Designing a Minibinder for a GNAT Family N-Acetyltransferase

The chosen site on this GNAT family N-acetyltransferase from Bacillota poses a problem of mixed chemistry. Its strands offer hydrogen-bonding groups that need precisely placed partners, while the neighboring helices and loops intersperse greasy side chains with charged ones. A binder must cover the nonpolar patches without stranding polar groups away from water. All structures and binding effects described here are computed, not measured.

The target sequence is: MEKSVVLRDGSVLQIFRPRGENAAEILEYLKTIGGETHFLLMDENGLGISEEEERLILEENLKQERGGVYGGRINGELACIFSLGCYPRRRLAHTGEIALSVRKKYWHIGVGSAIMEMLIELAKEASLKNVELGVYADNERAIALYKRFGFEEIGRHRGRFCVDGEYYDEILMDLHIEADEAKLREIRRACPR

The starting design, a 63-residue minibinder, is: MRDFLSRVFMRVMIERLLDSAEEGSPDSEAYASVASKLMDRFFPDFDEDLRDLRRRVARALRR

The binder lays its N-terminal loop against the target's strands, and its first two helices cover the target helix bearing E53, I57 and E60. Each trial edits the best design so far, called the baseline, and is judged against it.

Trial 1 makes the edits S6->H, V34->Y and L38->Y, which our calculations indicate strongly disfavor complex formation. In the baseline, binder S6 hydrogen-bonds with target S83 and E97, while V34 and L38 in the second helix rest on target I57. The variant has no reliable pose, so its contacts cannot be read. Three larger rings may overcrowd the interface, but no single edit can be blamed, and all are discarded.

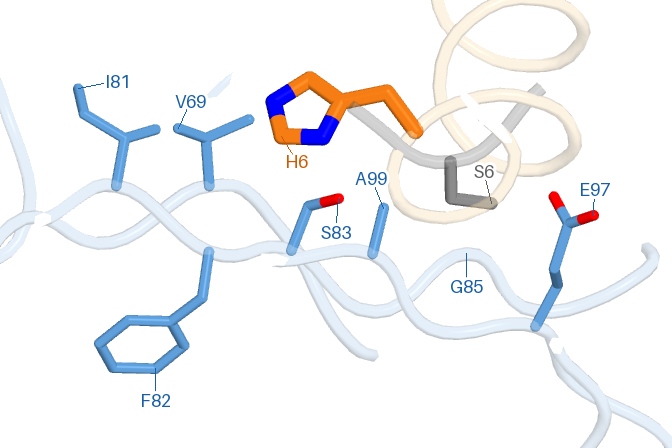
S6->H, with the variant overlaid on the earlier pose near target S83, E97 and A99; the old side chain is gray, the new one orange and target residues blue. The close-ups each come from a single predicted structure, whose polar contacts are dashed; the description keeps to bonds found in a majority of the models.

Trial 2 makes the edit F4->G, and its predicted effect on binding is favorable. Binder F4, in the N-terminal loop, lies against target L30, M42 and L47. Glycine gives up that packing, but its backbone hydrogen-bonds with target S83. The loop around it resettles: binder D3 gains a backbone hydrogen bond to target S101 and L5 reaches target L30, while R2 and D3 lose interactions with target L41. Glycine's small size and flexibility probably let the main chain approach the strand, which appears to be worth more than burying a ring. G4 enters the baseline.

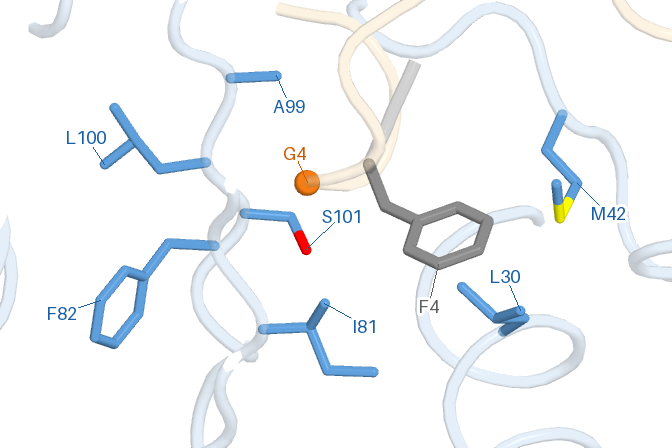
F4->G, shown with target L30, M42, F82 and S101.

In trial 3, with R41->V installed, the design is predicted to be an equivalent binder. Binder R41, in the second helix, donates hydrogen bonds to the backbone of target G46 and L47. Valine cannot, and only grazes target L41 and L47, although binder F42 picks up target M42. The arginine's bonds seem to be worth little, perhaps because water serves this loop equally well. The baseline stands.

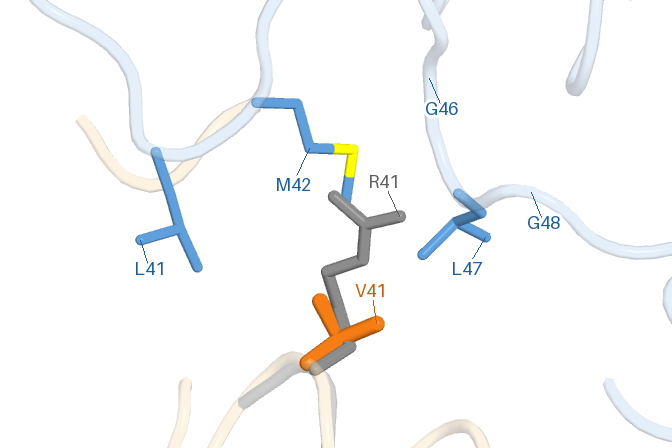
R41->V, shown with target L41, G46 and L47.

Trial 4 pairs S6->M with R41->E, which the model suggests leaves the binder far less potent. Methionine lacks the hydroxyl that serine offers target E97, and makes only glancing contact there. The backbone bonds from binder D3 and G4 to target S101 and S83 also disappear. Binder E41 still touches target L47, without arginine's hydrogen bonds. Since valine is tolerated at position 41, position 6 is the likelier cause, though the new negative charge may contribute. Neither edit is kept.

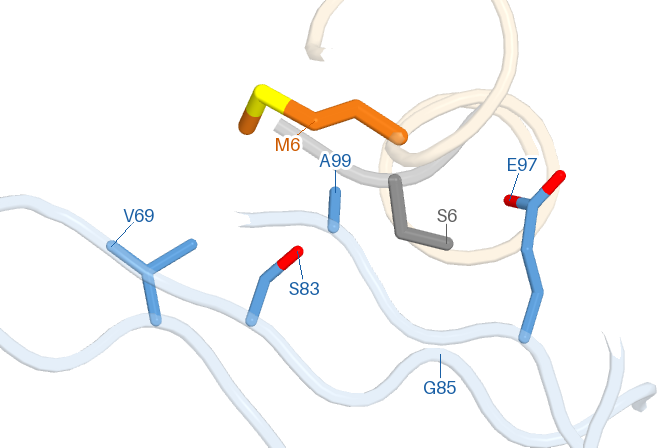
S6->M, shown with target S83, E97 and A99.

Trial 5 introduces F9->L and M13->L, and the computed design plausibly binds the target better. Both positions lie in the binder's first helix. L9 keeps the phenylalanine's contacts with target G68 and V69 but withdraws from N61 and Q64. L13 stays on target E60 and trades I57 and N61 for Q64. The contacts alone do not explain the gain, although leucine favors helices and has less conformational freedom to lose than methionine. The pair is carried forward.

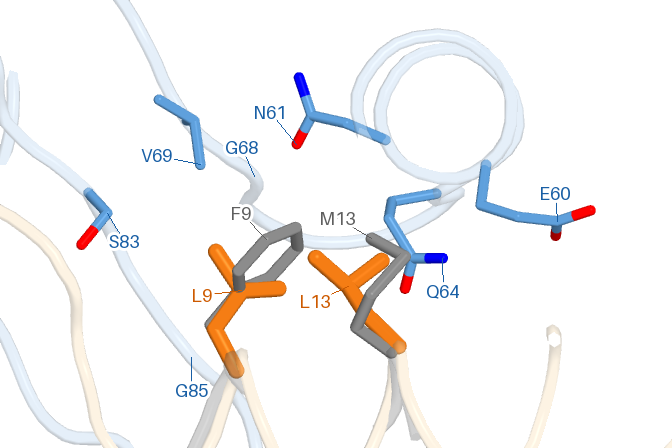
F9->L and M13->L, shown with target E60, N61, Q64 and V69.

Trial 6 combines S20->K, V34->A and E48->P, which the calculations indicate favor complex formation. Binder S20 hardly reaches target E60, whereas lysine lies against this acidic residue, albeit near the like charge of target K63. Binder A34 keeps valine's contacts with target E53 and I57 using less bulk, and position 48, in the third helix, makes no lasting contact before or after. Nearby, binder R16 gains a salt bridge to target E60. Better charge pairing and a snugger helix are both possible reasons, but the credit cannot be divided. All three edits join the baseline.

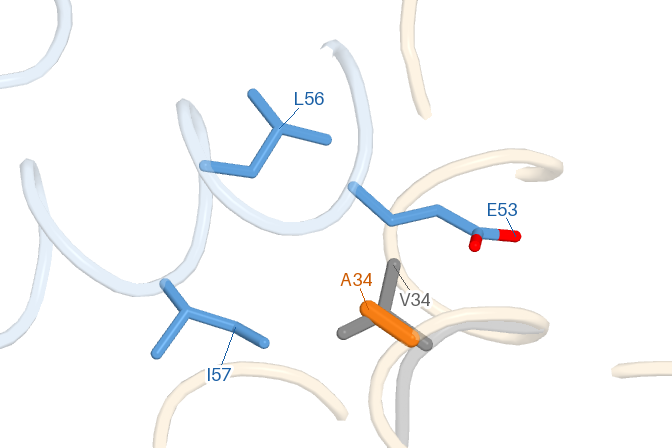
V34->A, shown with target E53, L56 and I57.

For trial 7, D3->R with V12->N, the predicted effect is neutral. Binder R3 moves onto target L41, giving up the aspartate's contacts with M42 and S101. In the first helix, N12 exchanges valine's packing on target P88 for a hydrogen bond to the backbone of C86. Binder G4 loses its bonds to target S83, but R2 gains a backbone bond to target L41. Gains and losses apparently cancel, and the baseline is unchanged.

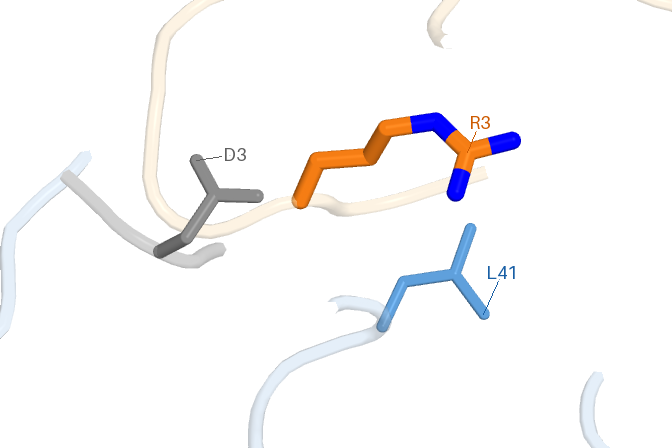
D3->R, with the old binder overlaid on the new pose beside target L41.

In trial 8, with L5->M and D27->L installed, the binder is expected to be about as good as the baseline. Binder M5 covers target L30 and V69, as leucine does, and extends to I81, so this nonpolar patch seems to accept either. Binder L27, in the loop between the first two helices, removes a negative charge near target E52 but scarcely touches the target. That repulsion may be weak to begin with. The edits are not retained.

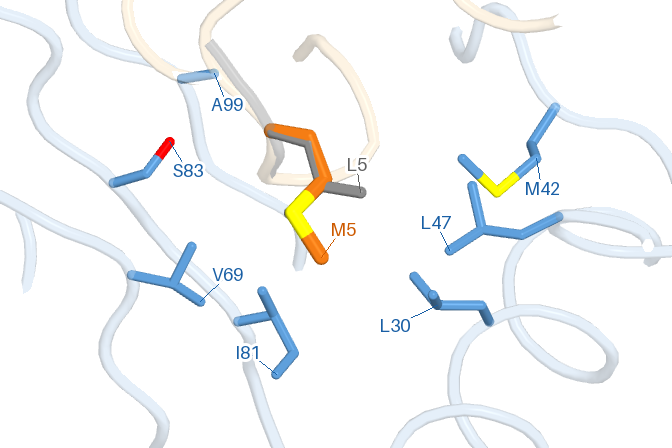
L5->M, shown with target L30, V69 and I81.

Trial 9, R41->G, leaves predicted potency about the same. In the current baseline, binder R41 rests on target M42, whereas glycine just brushes target L41. Binder K37 gains a hydrogen bond to the backbone of target G48. Together with the valine result, this suggests that the side chain at position 41 contributes little. R41 stays.

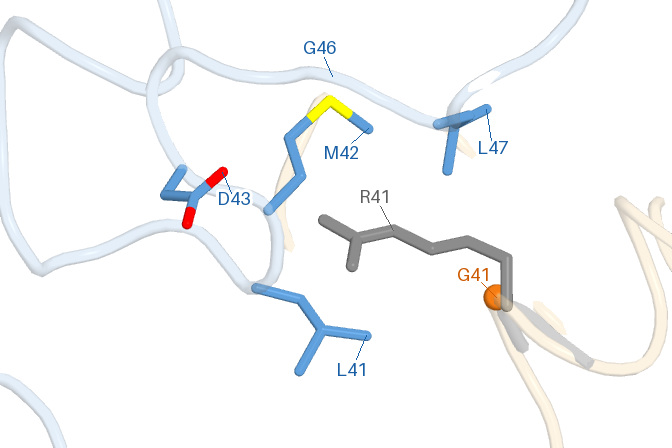
R41->G, shown with target L41, M42 and L47.

With trial 10's R2->F, R16->M and A34->Q in place, the modelled design binds far worse. Binder F2 swaps a salt bridge with target E170 for packing on L41. M16 cannot reproduce the arginine's salt bridge with target E60, and Q34 keeps target E53 but loses I57. Binder L17 also comes away from target L56 and I57. Lost charge pairing and looser helix packing could each matter, and the set is dropped.

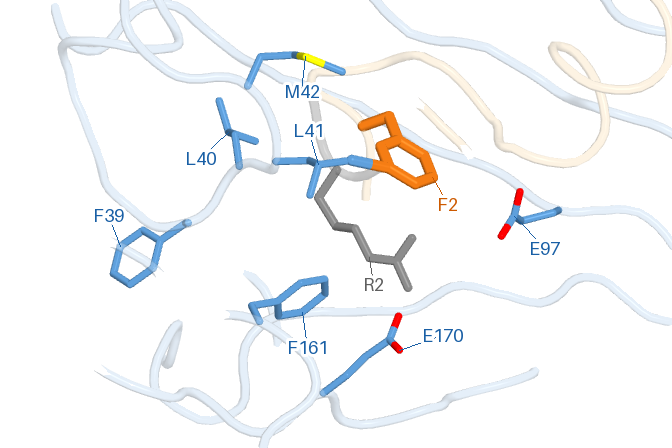
R2->F, shown with target L41, F161 and E170.

Trial 11 makes the edits S6->L, A30->V and S33->G, which are calculated to disfavor complex formation strongly. Binder L6 contacts target E97, I98 and A99 but forms none of serine's hydrogen bonds, and the loop again loses bonds to target S83 and S101. In the second helix, V30 adds packing on target E52, E53 and L56, while G33 gives up a hydrogen bond to E53 and may weaken the helix. Every replacement of S6 so far accompanies a large loss, which implicates the serine, though it has not been edited alone. The baseline holds.

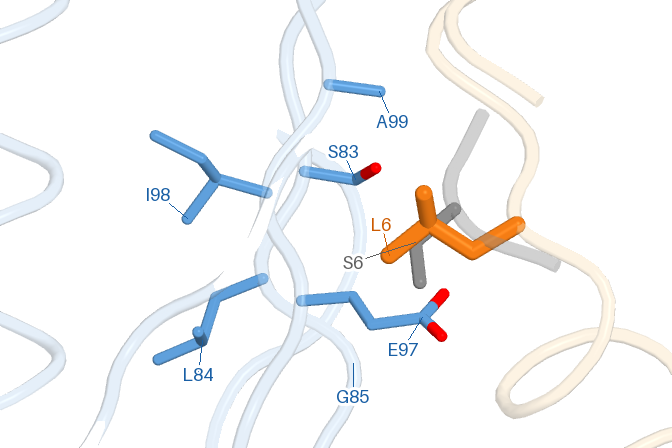
S6->L, shown with target S83, E97, I98 and A99.

Trial 12 is R2->P, and its computed effect on binding is neutral. Near the binder's N-terminus, proline surrenders the salt bridge to target E170 and settles against target F39 and L40. Either the bridge is worth little or the new packing replaces it. Its loss alone is therefore unlikely to explain trial 10. R2 is retained.

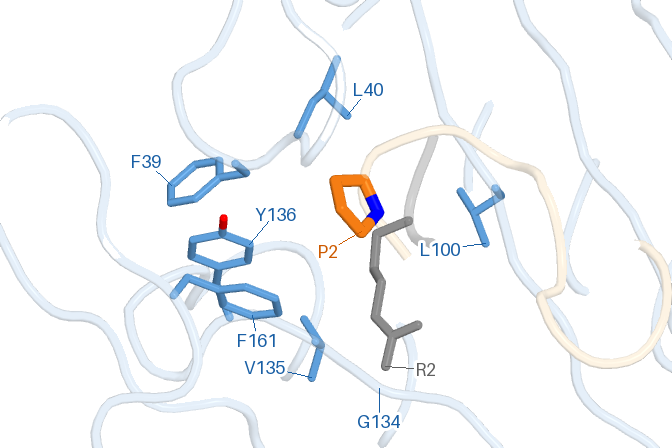
R2->P, shown with target F39, L40 and F161.

In trial 13, with G4->D, R16->H and K37->T installed, the design is predicted to be a much inferior binder. Binder D4 turns to target L40 and S101, hydrogen-bonding with the latter but abandoning S83. H16 bonds to target Q64 in place of the salt bridge with E60, and T37 keeps target I49 but loses the salt bridge with E53. The loop shifts just as both helices lose charge pairs, so any of these could drive the decline. None is kept.

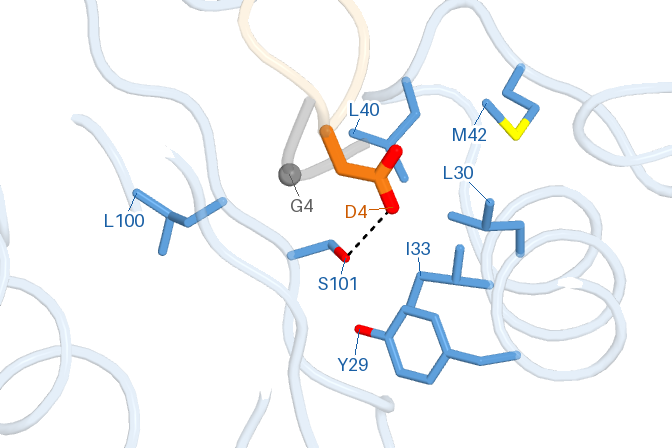
G4->D, shown with target L40, M42 and S101.

Trial 14, D45->P, should leave the binder about equally potent, according to the model. The position lies in a binder loop after the second helix, and neither residue makes persistent contact with the target. Proline restricts the backbone, evidently without consequence for the interface, and the baseline remains.

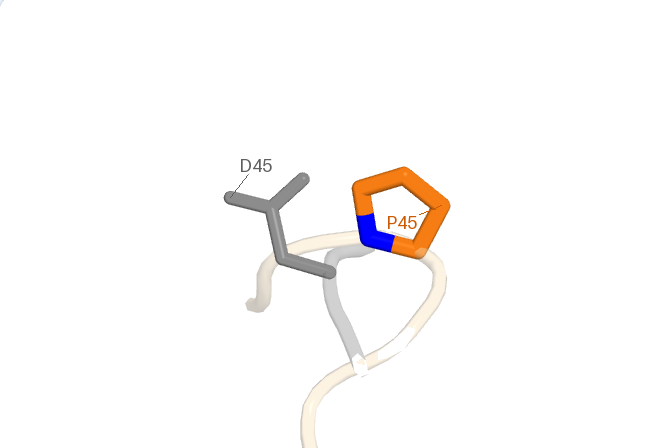
D45->P, with no target residue near enough to be drawn.

Trial 15 makes D3->R alone, and the computed design plausibly binds about as well as the baseline. Unlike in trial 7, binder R3 keeps the backbone bond to target S101. It also lies along target L30, I33, G34 and M42, hydrogen-bonding to the backbone of L30 and M42, while binder R2 loses its salt bridge with target E170. The added contacts bring no net gain, perhaps because ordering and desolvating an arginine is costly. The edit is not adopted.

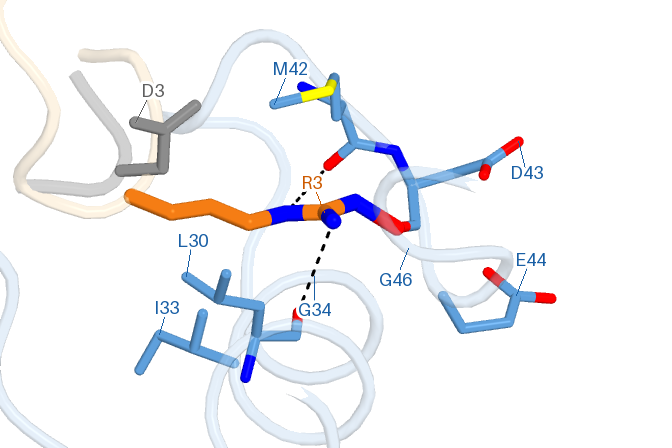
D3->R, shown with target L30, I33, G34 and M42.

The best design overall is that of trial 6, carrying F4->G, F9->L, M13->L, S20->K, V34->A and E48->P. It is predicted to bind far better than the starting design, and its interface is modelled with confidence.

Its sequence is: MRDGLSRVLMRVLIERLLDKAEEGSPDSEAYASAASKLMDRFFPDFDPDLRDLRRRVARALRR

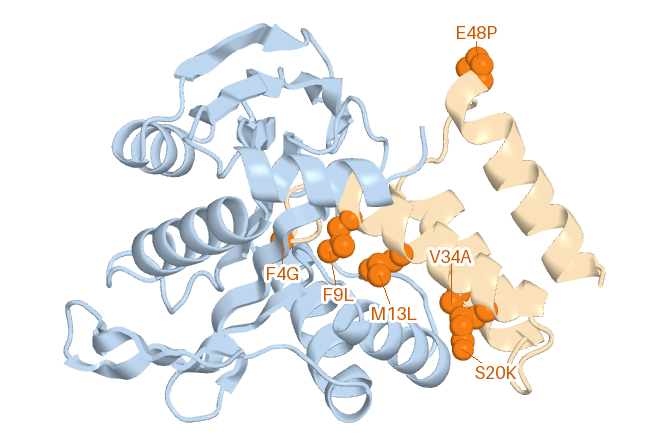
The final complex, with the target pale blue, the binder pale orange and side chains that differ from the start as orange spheres.

For this target, the predictions favor a binder loop that fits closely against the strands. Glycine at binder position 4 lets the backbone meet target S83, serine at 6 pairs with target E97, and the backbone of R7 and V8 adds bonds to that glutamate. Position 5 suits leucine or methionine against target L30 and V69. Along the helices, the favored design has leucines at 9 and 13, a small residue at 34 facing target I57, and basic residues at 16, 20 and 37 facing target E60 and E53, although these were only edited in combination. Binder positions 2, 3, 41 and 45 tolerate substitution. The predictions argue against bulk at 4, large side chains at 6 and, more tentatively, enlarging residue 34 or removing the charges at 16 and 37.